A phenylalanine on a helix of the target, an Acb2/Tad1 hairpin domain-containing protein, sits at the center of the binding site, ringed by side chains of a 112-residue nanobody. All structures and binding effects described here come from computation, and none has been measured in the laboratory.

Target sequence: MENQHKKIKGYRDLSQQEINLMNKIKQHAEDTGKLLDEVFALRFDQDNDFITDNPNPDNITYDQVQESFRVLSIAKENLQQGYMWAVRSVALPETF

Starting nanobody: EVQLVESGGGLVQAGGSLRLSCVASGIIISDNVMAWYRQPPGNERDWVATILFSGTRYADSVKGRFTVSRDNAKNTLYLQMNSLEPEDTATYYCWDRNSRIWGQGTLVTVSS

Co-folded model of the target and the binder:
């Protein structure tokens, strides 16, 4: 059975230990996404009061909710990039 | 020029199903936080469902009956509505968190 050609150009053969570490990093990335979703869900619930013109019981202002979304988006982008670099640190592609 | 265009509304009997579509242009919907709202006749706009980065959330009144999803290849957000009740009668709106833009809405009427 011939599988010589699943190699992506510029990638070396990985050991089982390296594959396991990449999968573990990927699982942590997925868990981080779920954690960020919990924070986004909280802020969305608070923002919904402003969207529907209802009183907000948490005494949070519209501007505070928008600032929270802004910094959460920054966190998401930086963490996605961090996980990309963590995977690259194991995969070590031979080219750019 | 962000645009959201809803479609798929119509008249349906109670217990029936509909799938709403929201086609986006000017944004890429993958990994965005997007939501469905509805405005019953003569009432205020209510939240229905949200699609987050890795999960979904639903209003209690629709949980178990409605499913939000997206097709990144078509840049389209969906709302699958099952077991429809007359209380689901409303204009349904798609909303994008990043742009805070609304669509024009699509009317769903559920007859008893």
């Amino acid at each position: 059975m011939e599988n010589q050609h699943k190699k992506i150009k510029g990638y070396r053969d990985l050991s089982q230990q390296e594959i396991n570490l990449m999968n573990k990093i990927k699982q942590h990335a997925e868990d981080t996404g779920k954690l960020l979703d919990e924070v986004f869900a909280l802020r969305f619930d608070q923002d919904n009061d402003f969207i529907t013109d209802n009183p907000n019981p948490d005494n949070i202002t519209y501007d505070q909710v928008q600032e929270s979304f802004r910094v959460l988006s920054i966190a998401k982008e930086n963490l996605q990039q961090g996980y990309m670099w963590a995977v690259r640190s194991v995969a070590l592609p031979e080219t750019f | 020029e962000v645009q959201l265009v809803e479609s798929g509304g119509g008249l349906v009997q109670a217990g029936g199903s509909l799938r709403l579509s929201c086609v986006a242009s000017g944004i890429i919907i993958s990994d965005n936080v997007m939501a469905w709202y509805r405005q019953p006749p003569g009432n205020e706009r209510d939240w229905v469902a949200t699609i987050l980065f890795s999960g979904t959330r639903y209003a209690d009144s629709v949980k178990g009956r409605f499913t939000v999803s997206r097709d990144n290849a078509k840049n389209t957000l969906y709302l699958q509505m099952n077991s429809l009740e007359p209380e689901d009668t409303a204009t349904y709106y798609c909303w994008d968190r990043n742009s805070r833009i609304w669509g024009q809405g699509t009317l769903v009427t559920v007859s008893s």

Residues are numbered sequentially along each chain, not by an antibody convention. The central residue is target Phe44, against which the binder packs Ala35, Tyr37, Trp47, Thr50 and Trp95. On one side, the binder's CDR2 loop meets target Asp37 and Phe40. On the other, CDR3 reaches target Asp47, Tyr62 and Gln66. Each variant adds one swap to the best design so far, called the reference, which is initially the starting nanobody.

Swapping binder arginine 100 to histidine is predicted to destabilize the complex. In the reference, this CDR3 arginine forms a salt bridge with target Asp47, hydrogen-bonds to Tyr62 and Gln66, and lies against the Tyr62 ring. The variant has no reliable modelled pose. Histidine is shorter and mostly uncharged, so it probably cannot replace those interactions.

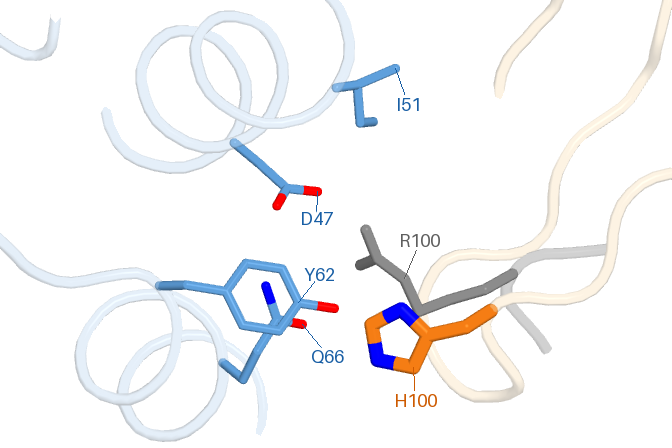
Binder arginine 100 to histidine near target Asp47, Tyr62 and Gln66, with the old side chain gray, the new one orange and target residues blue. Each close-up shows one of several predicted models, with close polar atoms joined by dashes; a bond that most other predictions lack is treated as absent in the text.

Carrying phenylalanine 53 to leucine, the modelled complex appears far less stable than the reference. Binder Phe53, in CDR2, rests against target Phe40 and Lys76 while its backbone hydrogen-bonds to Asp37. With leucine, the binder cannot be placed with confidence. Leucine is also hydrophobic, which suggests that the size or flat face of the ring matters.

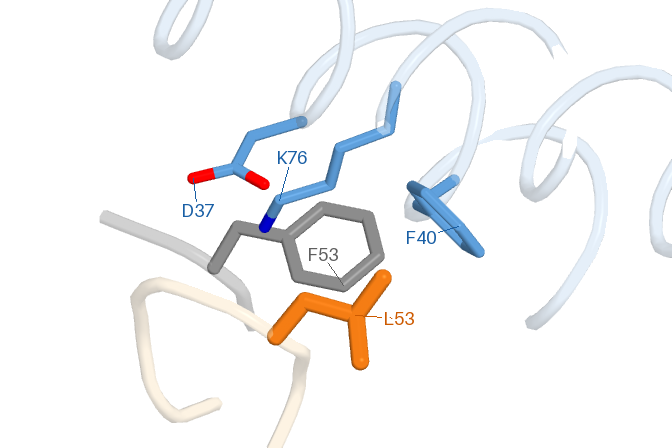
Binder phenylalanine 53 to leucine, with target Asp37, Phe40 and Lys76.

Against the reference, phenylalanine 53 to glycine gives much weaker predicted binding. The pose is again uncertain. Glycine can still offer a backbone hydrogen bond to target Asp37, but it has no side chain to cover Phe40 and Lys76, and it may loosen the loop.

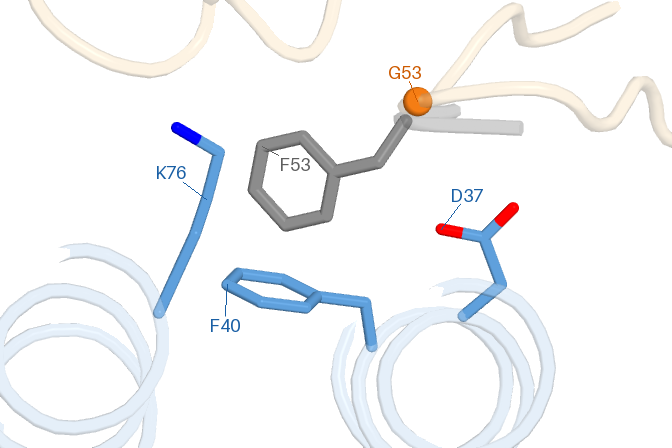
Binder phenylalanine 53 to glycine, laid onto the earlier design's pose, with target Asp37, Phe40 and Lys76.

Following the swap of valine 33 to isoleucine, the complex is predicted to be more stable. Binder Val33, in CDR1, contacts target Phe40, and isoleucine keeps that contact while also reaching Phe44. The added carbon plausibly fills space beside the two rings without changing the branched, nonpolar character of the position. This variant becomes the reference.

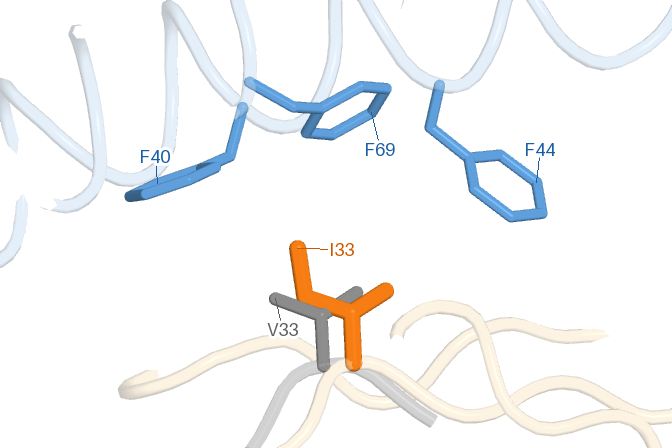
Binder valine 33 to isoleucine, with target Phe40, Phe44 and Phe69.

Leucine 52 to tryptophan is computed to be strongly affinity-reducing. In the current reference, binder Leu52 in CDR2 nestles against target Asp37, Phe40 and Ala41. No dependable pose emerges with tryptophan, whose double ring is probably too bulky to sit so close to the helix.

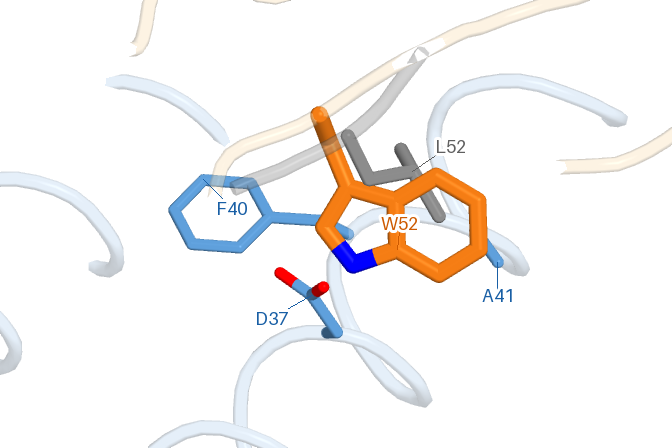
Binder leucine 52 to tryptophan, laid onto the earlier design's pose, with target Asp37, Phe40 and Ala41.

The binder with arginine 100 to leucine underperforms the reference in predicted binding. Leucine only grazes target Gln66, and the salt bridge to Asp47 and the hydrogen bonds to Tyr62 and Gln66 are gone. Elsewhere, binder Asp31 gains a salt bridge with target Lys76, and binder Ser54 a hydrogen bond to the backbone of target Gly33. These gains apparently do not make up for the arginine.

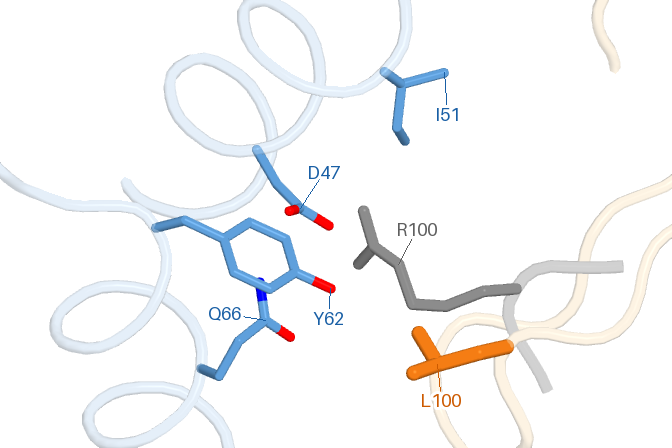
Binder arginine 100 to leucine, with target Asp47, Tyr62 and Gln66.

Phenylalanine 53 to leucine, now on the Ile33 background, is predicted to destabilize the complex severely. The ring that covers target Phe40 and Lys76 is removed, and the pose is once more unresolved. The extra packing from binder Ile33 does not appear to make that ring dispensable.

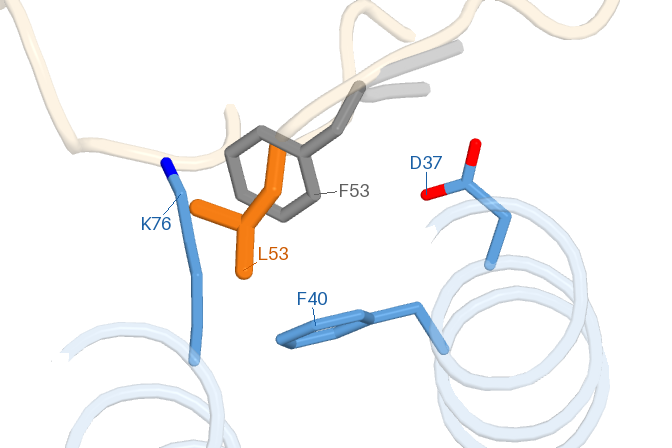
Binder phenylalanine 53 to leucine in the Ile33 design, with target Asp37, Phe40 and Lys76.

With phenylalanine 53 to proline, the computed complex appears much less stable than the reference. No trustworthy pose is obtained. Proline gives up the aromatic surface facing target Phe40 and Lys76, the loss common to all the swaps here. It also lacks an amide hydrogen and restricts the backbone, which may disturb bonding to Asp37.

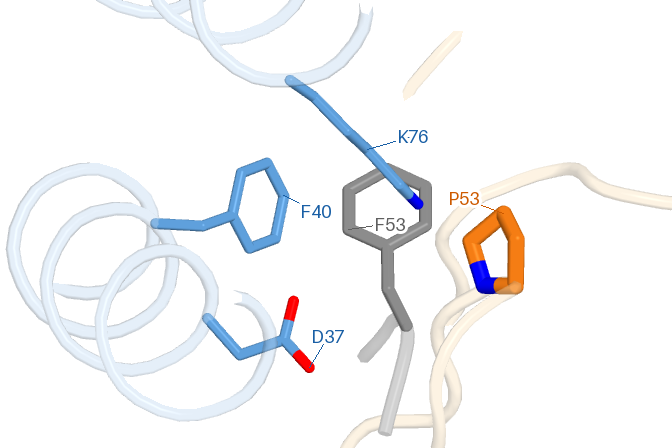
Binder phenylalanine 53 to proline, with target Asp37, Phe40 and Lys76.

Relative to the reference, arginine 100 to serine is predicted to bind far more weakly. Serine holds no lasting contact with the target, leaving Asp47, Tyr62 and Gln66 without this partner. Binder Ile33 picks up target Phe69 and binder Ser54 bonds to the backbone of target Gly33, yet the deficit remains. Together, the swaps at position 100 suggest a need for both reach and positive charge.

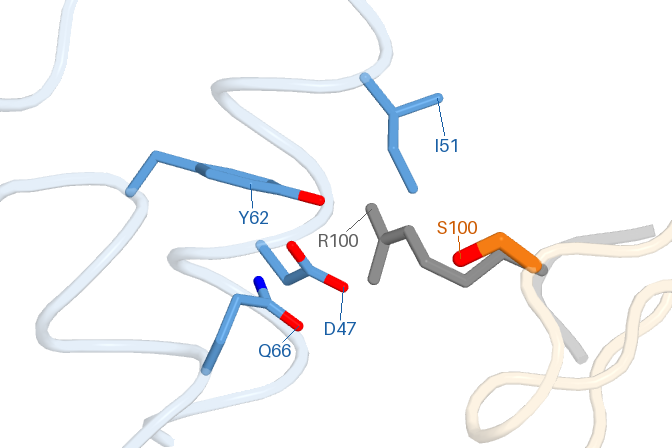
Binder arginine 100 to serine, with target Asp47, Tyr62 and Gln66.

After serine 54 to tyrosine, the modelled complex is more stable. Binder Ser54, in CDR2, hydrogen-bonds to target Asp37 through both backbone and side chain. Tyrosine keeps the backbone bond and trades the other for packing along target Glu30, Gly33, Lys34 and Asp37. Because Gly33 has no side chain, it likely leaves room for a ring to lie on the helix. The variant, with Ile33 and Tyr54, becomes the reference.

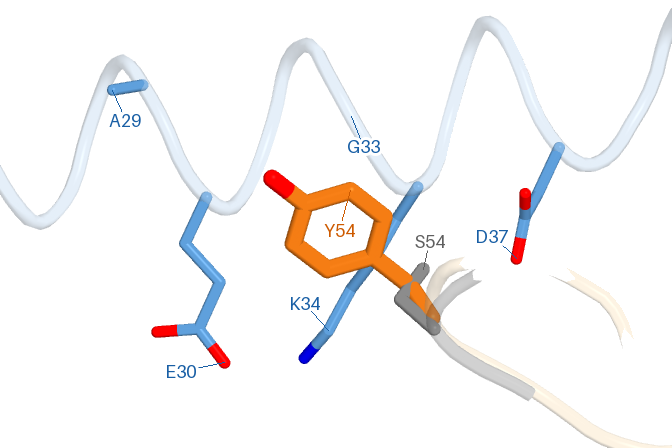
Binder serine 54 to tyrosine, with target Glu30, Gly33, Lys34 and Asp37.

Phenylalanine 53 to glutamate is predicted to be sharply affinity-reducing. Glutamate forms a salt bridge with target Lys76, but it loses the packing on Phe40 and brings a negative charge close to Asp37. Binder Arg100 also loses its hydrogen bond to target Tyr62. The new ion pair seems a poor exchange for the ring, particularly with a like charge nearby.

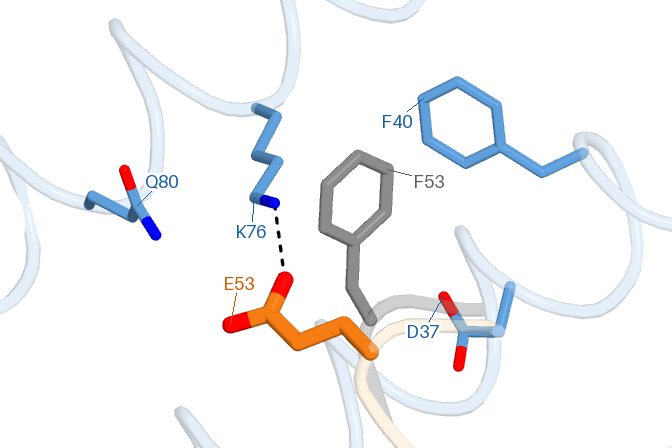
Binder phenylalanine 53 to glutamate, with target Asp37, Phe40, Lys76 and Gln80.

The binder with threonine 50 to histidine falls far short of the reference in computed binding. Both side chains at this CDR2 position pack against target Phe44. With histidine, however, binder Ile33 loses target Phe44, binder Leu52 loses target Ala41, and binder Tyr54 loses target Lys34. The larger residue may act as a wedge that holds its neighbors away from the helix.

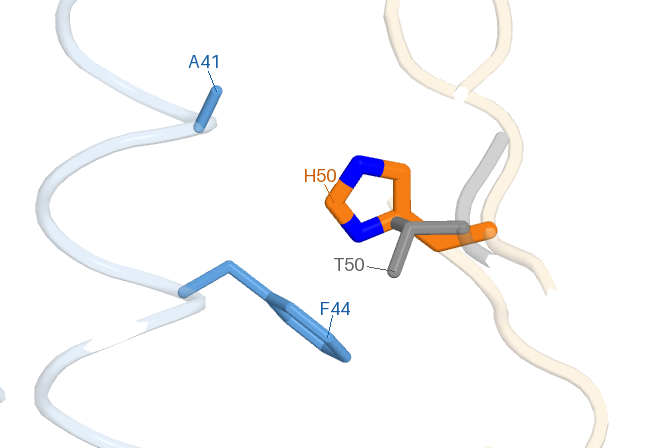
Binder threonine 50 to histidine, with target Ala41 and Phe44.

Changing leucine 52 to valine greatly destabilizes the predicted complex. The binder's placement becomes uncertain, and the shorter valine may fail to span target Asp37, Phe40 and Ala41 as leucine does. Since tryptophan also fares badly, the position appears to require a close match in size and shape.

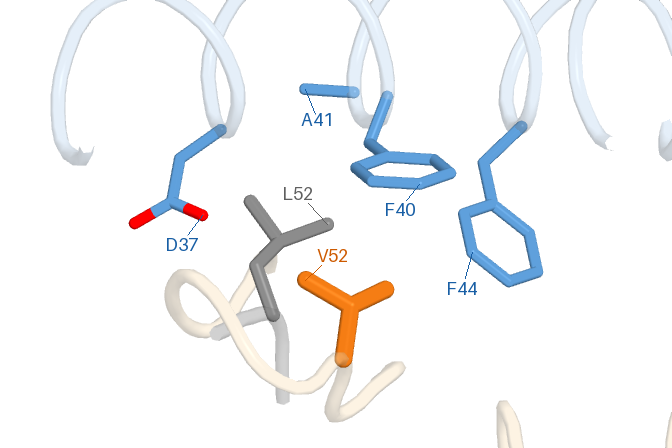
Binder leucine 52 to valine, with target Asp37, Phe40, Ala41 and Phe44.

Carrying tyrosine 54 to histidine, the modelled complex appears about as stable as the reference. Histidine retains the backbone hydrogen bond to target Asp37 and the packing on Gly33 and Lys34, but no longer packs against Glu30 or Asp37. A ring over Gly33 and Lys34 may therefore supply most of the benefit. The reference keeps tyrosine.

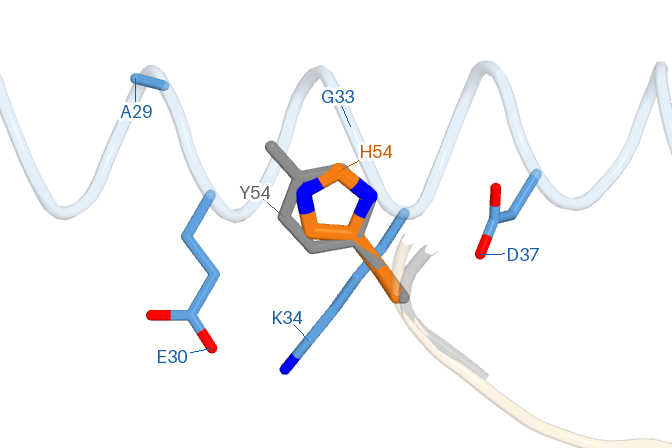
Binder tyrosine 54 to histidine, with target Glu30, Gly33, Lys34 and Asp37.

Compared with the reference, alanine 35 to histidine is much weaker in predicted binding. Binder Ala35 presents only a methyl group to target Phe44, and the histidine variant yields no convincing pose. As at position 50, there is probably too little room for a ring in the pocket that receives Phe44.

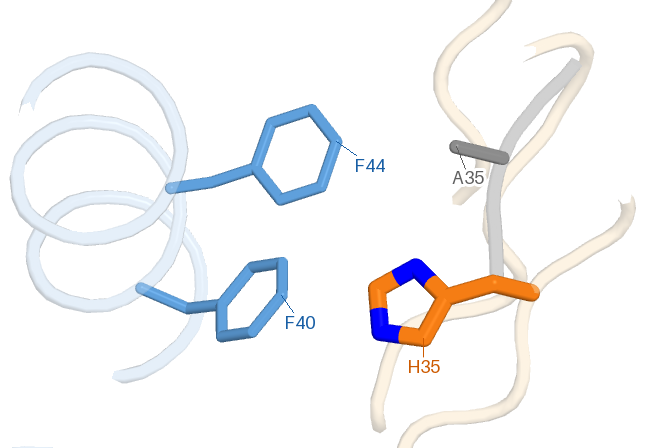
Binder alanine 35 to histidine, with target Phe40 and Phe44.

Following glycine 55 to threonine, the complex is computed to be more stable. Binder Gly55, in CDR2, hydrogen-bonds to target Asp37 through its backbone alone. Threonine preserves that bond and adds one from its hydroxyl. This plausibly gives the carboxylate back the kind of side-chain partner it lost when Ser54 was replaced. The variant becomes the reference.

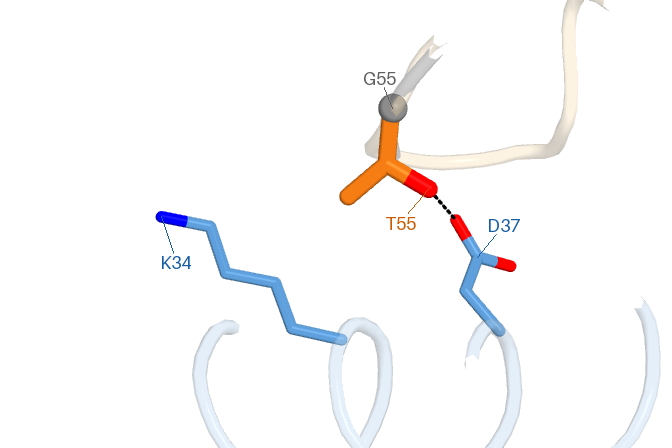
Binder glycine 55 to threonine, with target Lys34 and Asp37.

The best design overall combines valine 33 to isoleucine, serine 54 to tyrosine and glycine 55 to threonine. It is predicted to bind far better than the starting nanobody, and its interface is modelled with confidence.

Final nanobody: EVQLVESGGGLVQAGGSLRLSCVASGIIISDNIMAWYRQPPGNERDWVATILFYTTRYADSVKGRFTVSRDNAKNTLYLQMNSLEPEDTATYYCWDRNSRIWGQGTLVTVSS

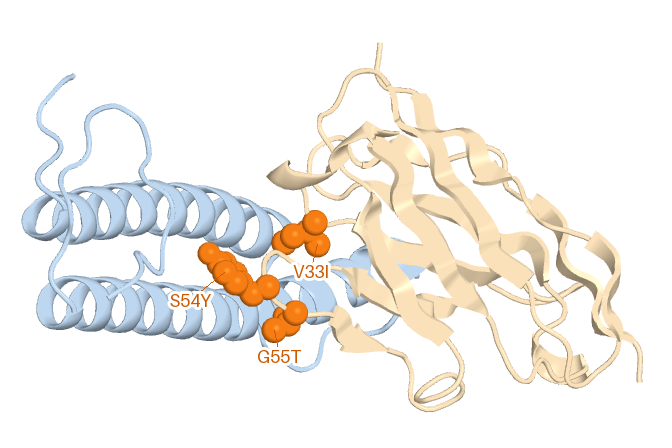
The whole final complex, with the target pale blue, the binder pale orange and the side chains that differ from the start as orange spheres.

The predictions favor a binder that encloses target Phe44 closely, with small residues at binder positions 35 and 50 and an isoleucine at 33 touching both Phe40 and Phe44. Binder Tyr37, Trp47 and Trp95 complete that enclosure, although their importance is untested. In CDR2, the preference is for leucine at 52, phenylalanine at 53 against target Phe40 and Lys76, and a ring such as tyrosine or histidine at 54 over target Gly33 and Lys34. Target Asp37 is best served by backbone hydrogen bonds from binder positions 53 to 55 together with a hydroxyl at 55. In CDR3, arginine at 100 is favored for pairing with target Asp47 and engaging Tyr62.

The predictions disfavor added bulk at binder positions 35 and 50, a larger or smaller side chain at 52, and shorter, uncharged replacements at 100. They also argue against giving up the ring at 53, even for an acidic residue that can pair with target Lys76.